An arginine on one of the target's helices, next to a histidine, lay against both a tryptophan and a tyrosine of the starting nanobody. The target was a NIPSNAP family protein from Leisingera, possibly a single domain of it. Every structure and outcome described here came from computational modelling, and none was tested in the laboratory.

Target sequence: MLYDLRTYRCRPGTMRRQLDFYAEQGFDAQRRHLGEPLFYGSVETGDVNSYVHLWQYRDAADRQTRRAALYKDPDWLEYRTRGAAFGYQTEQHNTLLRPAAFWTPPHQD

Starting nanobody: QVQLVESGGGLVQAGGSLRLSCAASGFISSGATMAWYRQAPGKEREWVAAIYGGDGKKKYADSVKGRFTISRDNAKNTVYLQMNSLKPEDTAVYYCYVAGRLSYWGQGTQVTVSA

The predicted pose of the binder on its target:
Amino acid sequence: MLYDLRTYRCRPGTMRRQLDFYAEQGFDAQRRHLGEPLFYGSVETGDVNSYVHLWQYRDAADRQTRRAALYKDPDWLEYRTRGAAFGYQTEQHNTLLRPAAFWTPPHQD
Amino acid sequence: QVQLVESGGGLVQAGGSLRLSCAASGFISSGATMAWYRQAPGKEREWVAAIYGGDGKKKYADSVKGRFTISRDNAKNTVYLQMNSLKPEDTAVYYCYVAGRLSYWGQGTQVTVSA
């Protein structure tokens, strides 16, 4: 299993607008290719103008294939274009993770 | 391990209807997203319809909106695609897809729509 932990930062005061925009125009397009995210939420303490989302894949080839399909989706392309024009996000960071050998994720399949 | 088996494809005249089925032969979480893709000769595989596991919402590509209906029977681990008002441009191999912790593809079923 391969996990992709993503942290997106927003200009102060814009995170709710970004999350509302994503919920309306990005979420369905993303999840129909990537599946349901394991977590999607805002940072409660610390860097409070950030939100975090976690995705799972079989491996790097699966991640590449699903993401390639996503980037050909007209709804996703429109979401990205409009998102760039709004400019709410200031930084994106991701970390690819492998699960520890002792750890089994909560059952989902 | 999960295997997906599509059925219901065939040859139909323009304006006709077909119903595709995709039966899963293993455990599929009720939270998994199920979808249909299609691939016409010489073209890339494209998304057609999805039913989301998280909230049961349904979405369609613009090219099929109003003509195709996706539905799901969780008790039978089966997803359906009702295709009405078929057009020659709907001719393709149709693939069932499940997006969960693991991703699964079916073998595909041919749909041919003659003028």
């Amino acid at each position: 299993m391969l996990y992709d932990l993503r942290t997106y930062r927003c200009r102060p005061g814009t995170m709710r607008r970004q999350l509302d925009f994503y919920a309306e125009q990005g979420f369905d397009a993303q999840r129909r290719h990537l599946g349901e995210p394991l977590f999607y939420g805002s940072v409660e303490t610390g860097d409070v103008n950030s939100y975090v989302h976690l995705w799972q894949y079989r491996d790097a080839a699966d991640r590449q294939t699903r993401r390639a399909a996503l980037y050909k989706d007209p709804d996703w392309l429109e979401y990205r274009t409009r998102g760039a024009a709004f400019g709410y996000q200031t930084e994106q960071h991701n970390t690819l993770l492998r699960p520890a050998a002792f750890w089994t994720p909560p059952h989902q399949d | 391990q999960v295997q997906l088996v599509e059925s219901g494809g065939g040859l139909v005249q323009a304006g006709g209807s077909l119903r595709l089925s995709c039966a899963a032969s293993g455990f599929i979480s009720s939270g998994a997203t199920m979808a249909w893709y299609r691939q016409a000769p010489g073209k890339e595989r494209e998304w057609v319809a999805a039913i989301y596991g998280g909230d049961g919402k349904k979405k369609y590509a613009d090219s099929v909106k109003g003509r195709f209906t996706i539905s799901r029977d969780n008790a039978k681990n089966t997803v359906y695609l009702q295709m009405n008002s078929l057009k020659p441009e709907d001719t393709a191999v149709y693939y069932c897809y499940v997006a969960g912790r693991l991703s699964y593809w079916g073998q595909g079923t041919q749909v041919t729509v003659s003028a």

Numbering ran sequentially along each chain, without an antibody scheme. The arginine was the target's Arg32, and its neighbour His33 made hydrogen bonds with the binder's Tyr37 and Tyr97. The binder's CDR2 loop formed salt bridges with target Asp28 and Arg31, while CDR3 reached target Met1, Gln56, Arg58 and Asp62. Each candidate carried substitutions in the nanobody and was compared with the baseline, the best design up to that point.

G54Y/L102F ranked lower than the starting design. In CDR2, the backbone of Gly54 had hydrogen-bonded to target Glu36, and in CDR3, Leu102 had rested against target Met1 and Arg58. The candidate could not be placed reliably, so what the two new rings did was unknown.

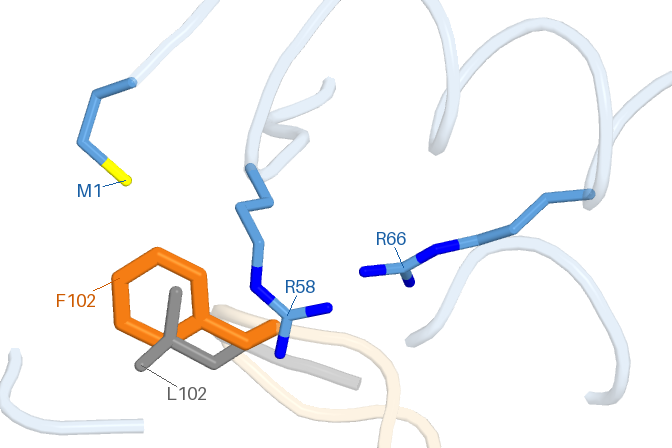
L102F is shown near Met1, Arg58 and Arg66, with the old side chain gray, the new one orange and target residues blue. In every panel, a dashed line is a polar contact in that particular model; a bond that most other predictions lack is treated as absent in the text.

F27N/K57F was a far poorer predicted binder, with an uncertain placement. Phe27 in CDR1 had lain against target Asp109, and Lys57 in CDR2 had formed a salt bridge with target Asp28. Phenylalanine cannot pair with a carboxylate in that way, a plausible cost, although the loss of the CDR1 ring could also have contributed.

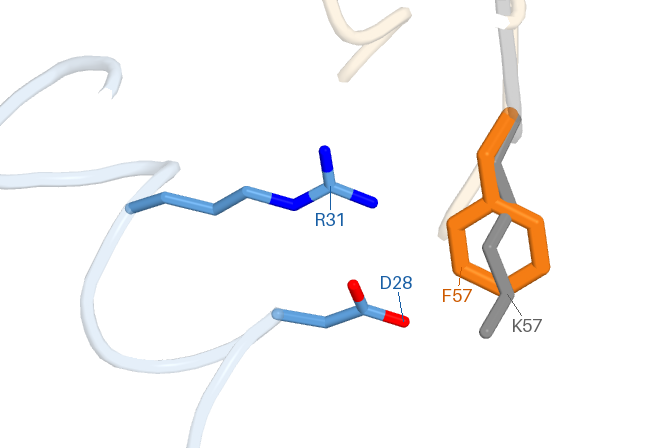
K57F, laid onto the earlier design's pose, is shown with target Asp28 and Arg31.

D55H/S103L ranked about level with the baseline and was not kept. Asp55 in CDR2 had formed a salt bridge with target Arg31, whereas histidine found no lasting partner. In CDR3, Leu103 leaned on target Arg66 in place of the serine's hydrogen bonds to Arg58 and Asp62. Framework contacts with target His33 and Lys72 were lost, but new hydrogen bonds to Arg31, Arg32 and Glu36 may have compensated.

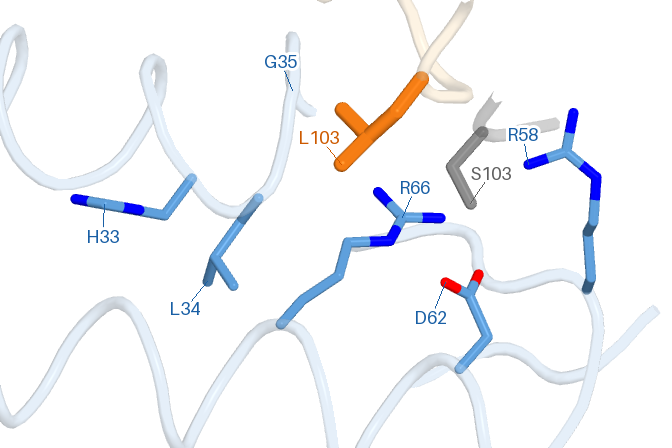
S103L is shown among target residues including Arg58, Asp62 and Arg66.

By the model, G54Q/Y97E was less likely to bind. Gly54 had bonded to target Glu36, and Tyr97 in CDR3 to the backbone of target His33. Glutamate is shorter than tyrosine and may not have reached that backbone, but no dependable structure was available to check.

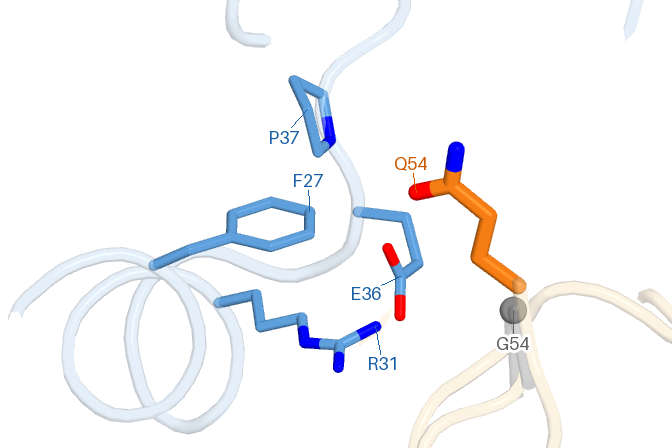
G54Q is shown with target Phe27, Arg31, Glu36 and Pro37.

A50G/G53S ranked far lower and gave no convincing complex. These CDR2 residues had only grazed the target, Ala50 at Arg32 and Gly53 at Glu36, so lost contacts hardly explained the drop. Removing one glycine and adding another might have altered the loop's shape.

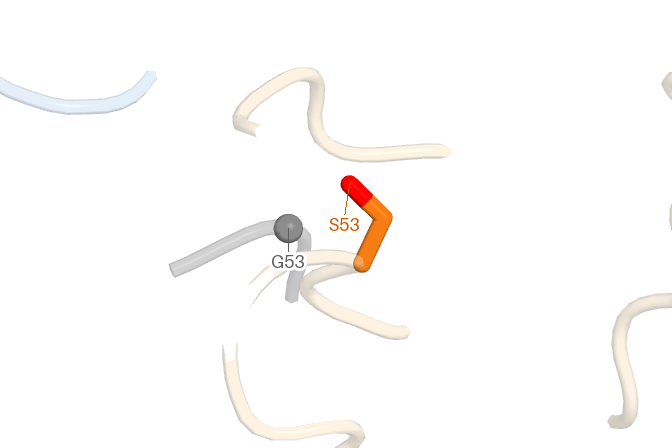
G53S is laid onto the earlier design's pose, with no target residue close enough to draw.

S29D/K57P was also a much poorer predicted binder, and its position was unresolved. Ser29 in CDR1 had brushed target Gln108 and Asp109, where an aspartate risked repulsion. Proline removed the charge that Lys57 had offered target Asp28, and it also restricts the backbone. Both candidates lacking this lysine had fallen steeply, suggesting that its salt bridge mattered.

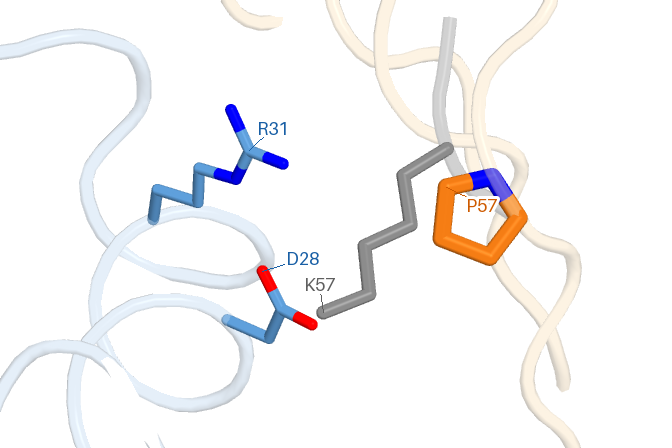
K57P is shown beside target Asp28 and Arg31.

T33V/G100R ranked higher and became the baseline. Thr33 in CDR1 had only skimmed target Arg31, Arg32 and Glu36, but valine, with a methyl in place of the hydroxyl, settled against Arg32. In CDR3, Gly100 had made little contact, whereas Arg100 lay against target Asp109 and formed a backbone-to-backbone hydrogen bond with Glu36. The binder's Arg101 and Ser103 also engaged target Arg66, although Lys59 lost its salt bridge to target Asp28. Closer packing and a positive charge near acidic residues were both plausible benefits.

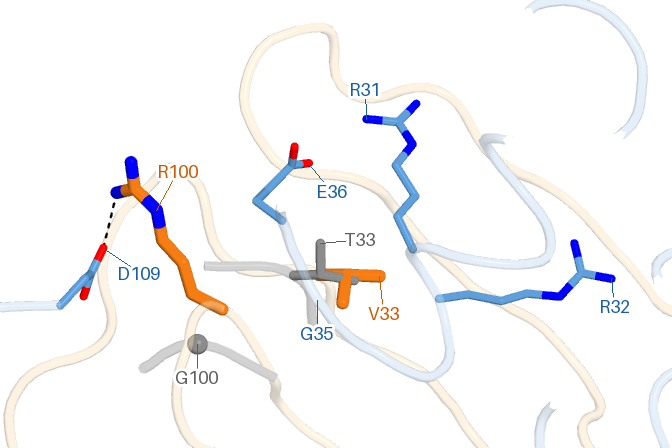
T33V and G100R are shown with target Arg31, Arg32, Gly35, Glu36 and Asp109.

Against this baseline, Y52R/L102I was far less likely to bind, by the model, which could not settle on a placement. Tyr52 in CDR2 had lain across target Asp28, Arg31 and Arg32, hydrogen-bonding to Arg32 and the Asp28 backbone. An arginine there would have faced the target's own arginines, while isoleucine changed the shape presented to target Met1 and Arg58.

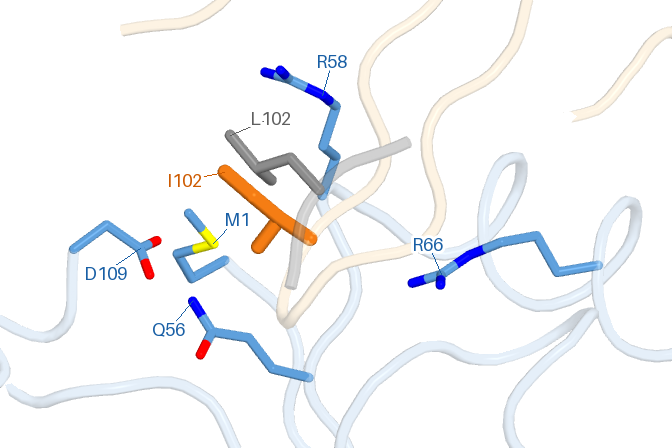
L102I is shown with target Met1, Gln56, Arg58, Arg66 and Asp109.

Y52H/R101H ranked lower. His52 kept contact with target Asp28 and Arg32, including the hydrogen bond to Arg32, but lost Arg31 and the bond to the Asp28 backbone. In CDR3, Arg101 had touched target Leu38 and Gln56 and bonded through its backbone to Arg66, whereas His101 only rested against Glu36 and Leu38. Both replacements seemed too short to do the whole job.

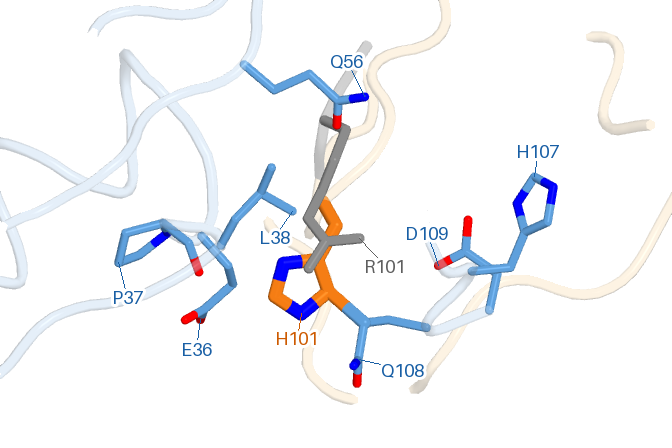
R101H is shown among target residues including Glu36, Leu38 and Gln56.

The candidate Y52I/Y97R ranked far lower, without a trustworthy pose. It removed the tyrosines that had hydrogen-bonded to the target backbone at Asp28 and His33. Isoleucine has no hydroxyl for such a bond, and arginine brought a charge to a previously neutral contact, so either could have been responsible.

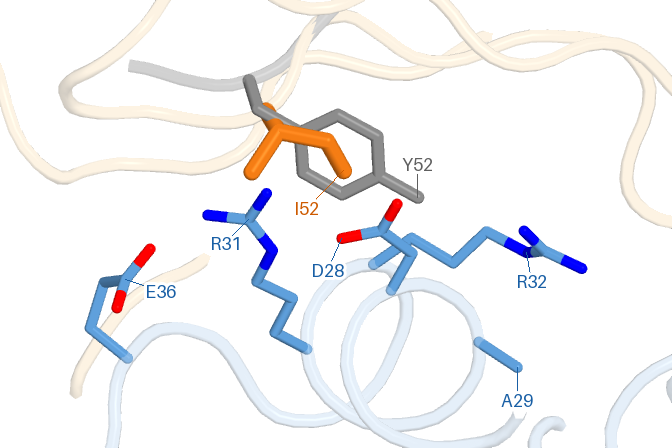
Y52I, laid onto the earlier design's pose, is shown with target Asp28, Arg31, Arg32 and Glu36.

Y52D/R101H was a poorer predicted binder. Asp52 formed a salt bridge with target Arg31 but gave up the tyrosine's broad packing and hydrogen bonds. His101 again lay against target Glu36 and Leu38, without the arginine's contacts to Gln56 and Arg66. The new charge pair apparently did not offset the combined losses.

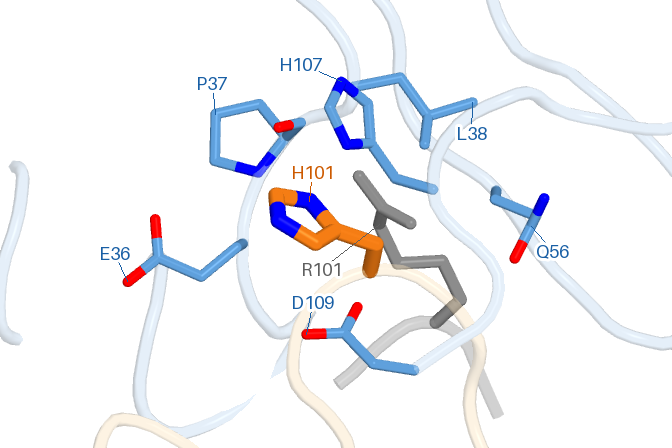
R101H is shown with target Glu36, Pro37, Leu38 and Gln56.

Y52D/L102H ranked far below the baseline and could not be positioned with confidence. Besides losing Tyr52, it put a polar ring where Leu102 had met target Met1 and Arg58. Since the same aspartate had fared less badly alongside R101H, histidine appeared more costly at position 102 than at 101.

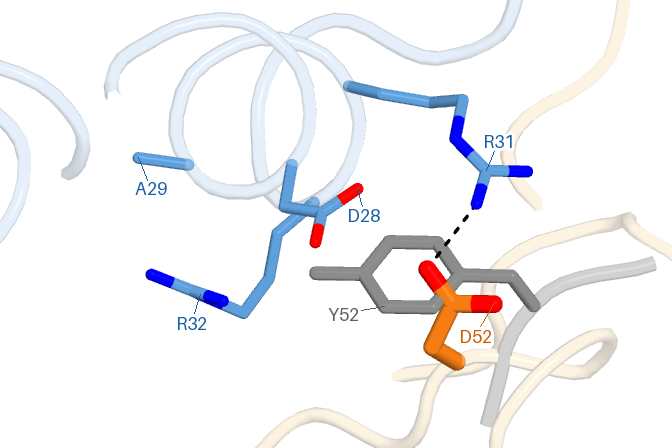
Y52D is shown with target Asp28, Ala29, Arg31 and Arg32.

G31L/L102F was a far better predicted binder and took over as the baseline. In CDR1, Gly31 had been marginally in contact with target Glu36, and leucine only brushed Glu36 and Asp109. Phe102 kept the leucine's partners, target Met1 and Arg58, which suit a ring because it can lie against both a methionine and a flat guanidinium group. The binder's Tyr97 gained packing with target His33, Arg100 traded its backbone bond from target Glu36 to Arg66, and Arg101 moved from target Leu38 to Met1. These modest shifts did not fully explain so large a gain, and L102F had earlier ranked lower in other company.

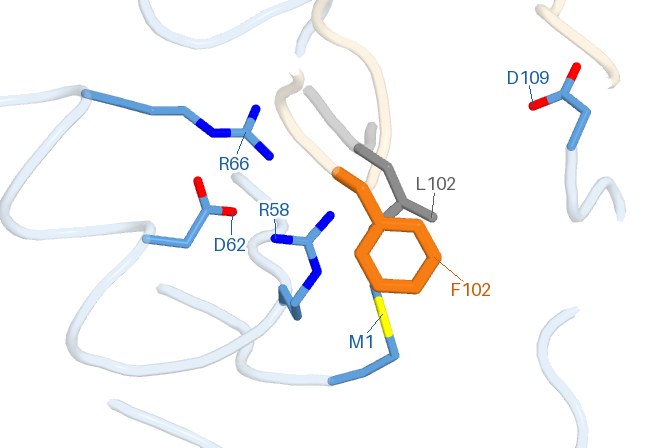
L102F is shown with target Met1, Arg58, Asp62, Arg66 and Asp109.

F27L/L31Y left the ranking essentially unchanged, and the baseline stayed. Phe27 by now only grazed target Asp109, and leucine made no persistent contact. Tyr31 reached target His107, while the binder's Val33 and Gly54 gained contacts with target Glu36. Added contacts alone evidently did not ensure a higher rank.

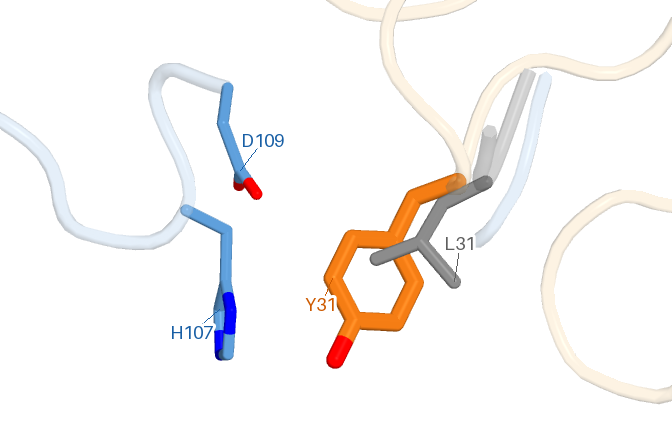
L31Y is shown with target His107 and Asp109.

By the model, D55W/F102W was much less likely to bind, and no clear binding arrangement emerged. Asp55 had paired with target Arg31, and Phe102 had fitted against target Met1 and Arg58. That salt bridge had been lost in D55H/S103L without a net penalty, so the bulk of one or both tryptophans was the likelier problem.

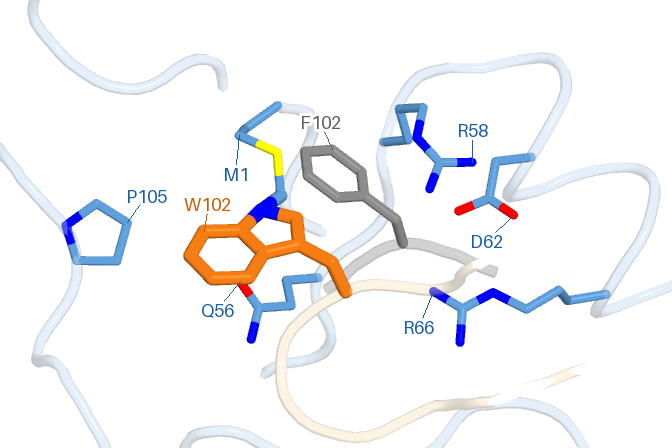
F102W is shown among target residues including Met1, Gln56, Arg58 and Arg66.

F27L/G54Y ranked higher and was adopted. Leu27 again had no stable contact in place of the phenylalanine's faint one. Gly54 had scarcely reached target Glu36 in this baseline, but Tyr54 lay against Glu36 and Pro37, bonding through its backbone to Glu36 and through its hydroxyl to the Pro37 backbone. The binder's Val33 and Gly53 also engaged that target loop. The contacts pointed to the tyrosine, though it was never tested alone. G54Y and L102F had ranked lower together in the starting design, so their value seemed to depend on the other substitutions.

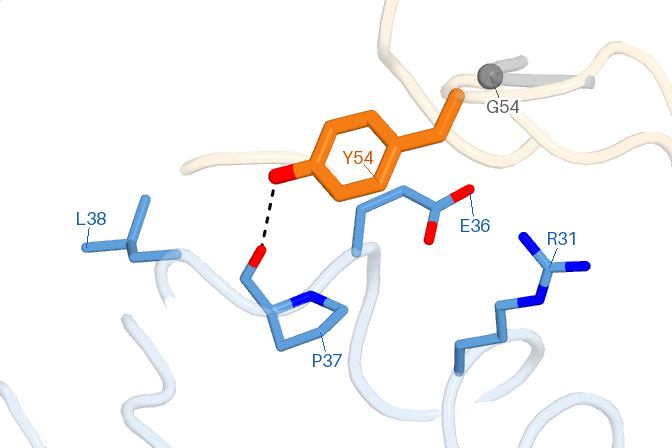
G54Y is shown with target Arg31, Glu36, Pro37 and Leu38.

This candidate, F27L/G31L/T33V/G54Y/G100R/L102F relative to the start, was the best overall. It was a far better predicted binder than the starting nanobody, with a confidently modelled interface.

Final nanobody: QVQLVESGGGLVQAGGSLRLSCAASGLISSLAVMAWYRQAPGKEREWVAAIYGYDGKKKYADSVKGRFTISRDNAKNTVYLQMNSLKPEDTAVYYCYVARRFSYWGQGTQVTVSA

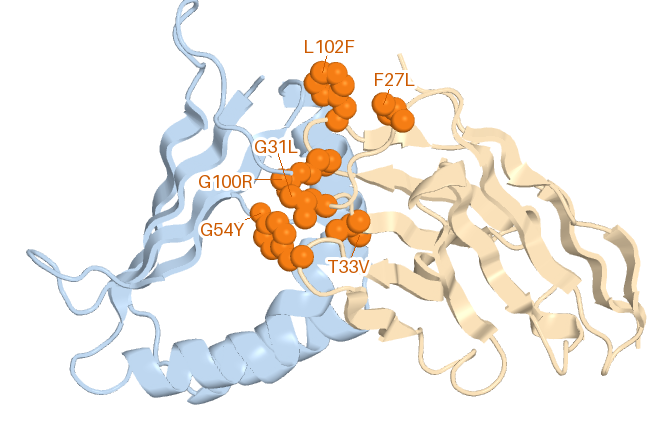
The whole final complex is shown with the target pale blue, the binder pale orange and the side chains that differ from the start as orange spheres.

Because substitutions always came in pairs, the preferences at single positions remained inferences. The predictions favored covering the target's Arg32 and His33 with aromatic and nonpolar side chains: the binder's Val33, Tyr37, Trp47, Tyr52 and Tyr97. They favored lysine at binder position 57 facing target Asp28, and a tyrosine at 54 against target Glu36 and Pro37 once the other substitutions were present. In CDR3 they favored arginines at 100 and 101, with backbone bonds to target Arg66, and phenylalanine at 102 against target Met1 and Arg58. Leucine at 31 accompanied the largest gain without a clear role, and position 27 needed no aromatic ring in the improved design.

The predictions disfavored every candidate that replaced the binder's Tyr52, Lys57, Tyr97 or Arg101, that altered Ala50 and Gly53 together, or that put isoleucine, histidine or tryptophan at position 102.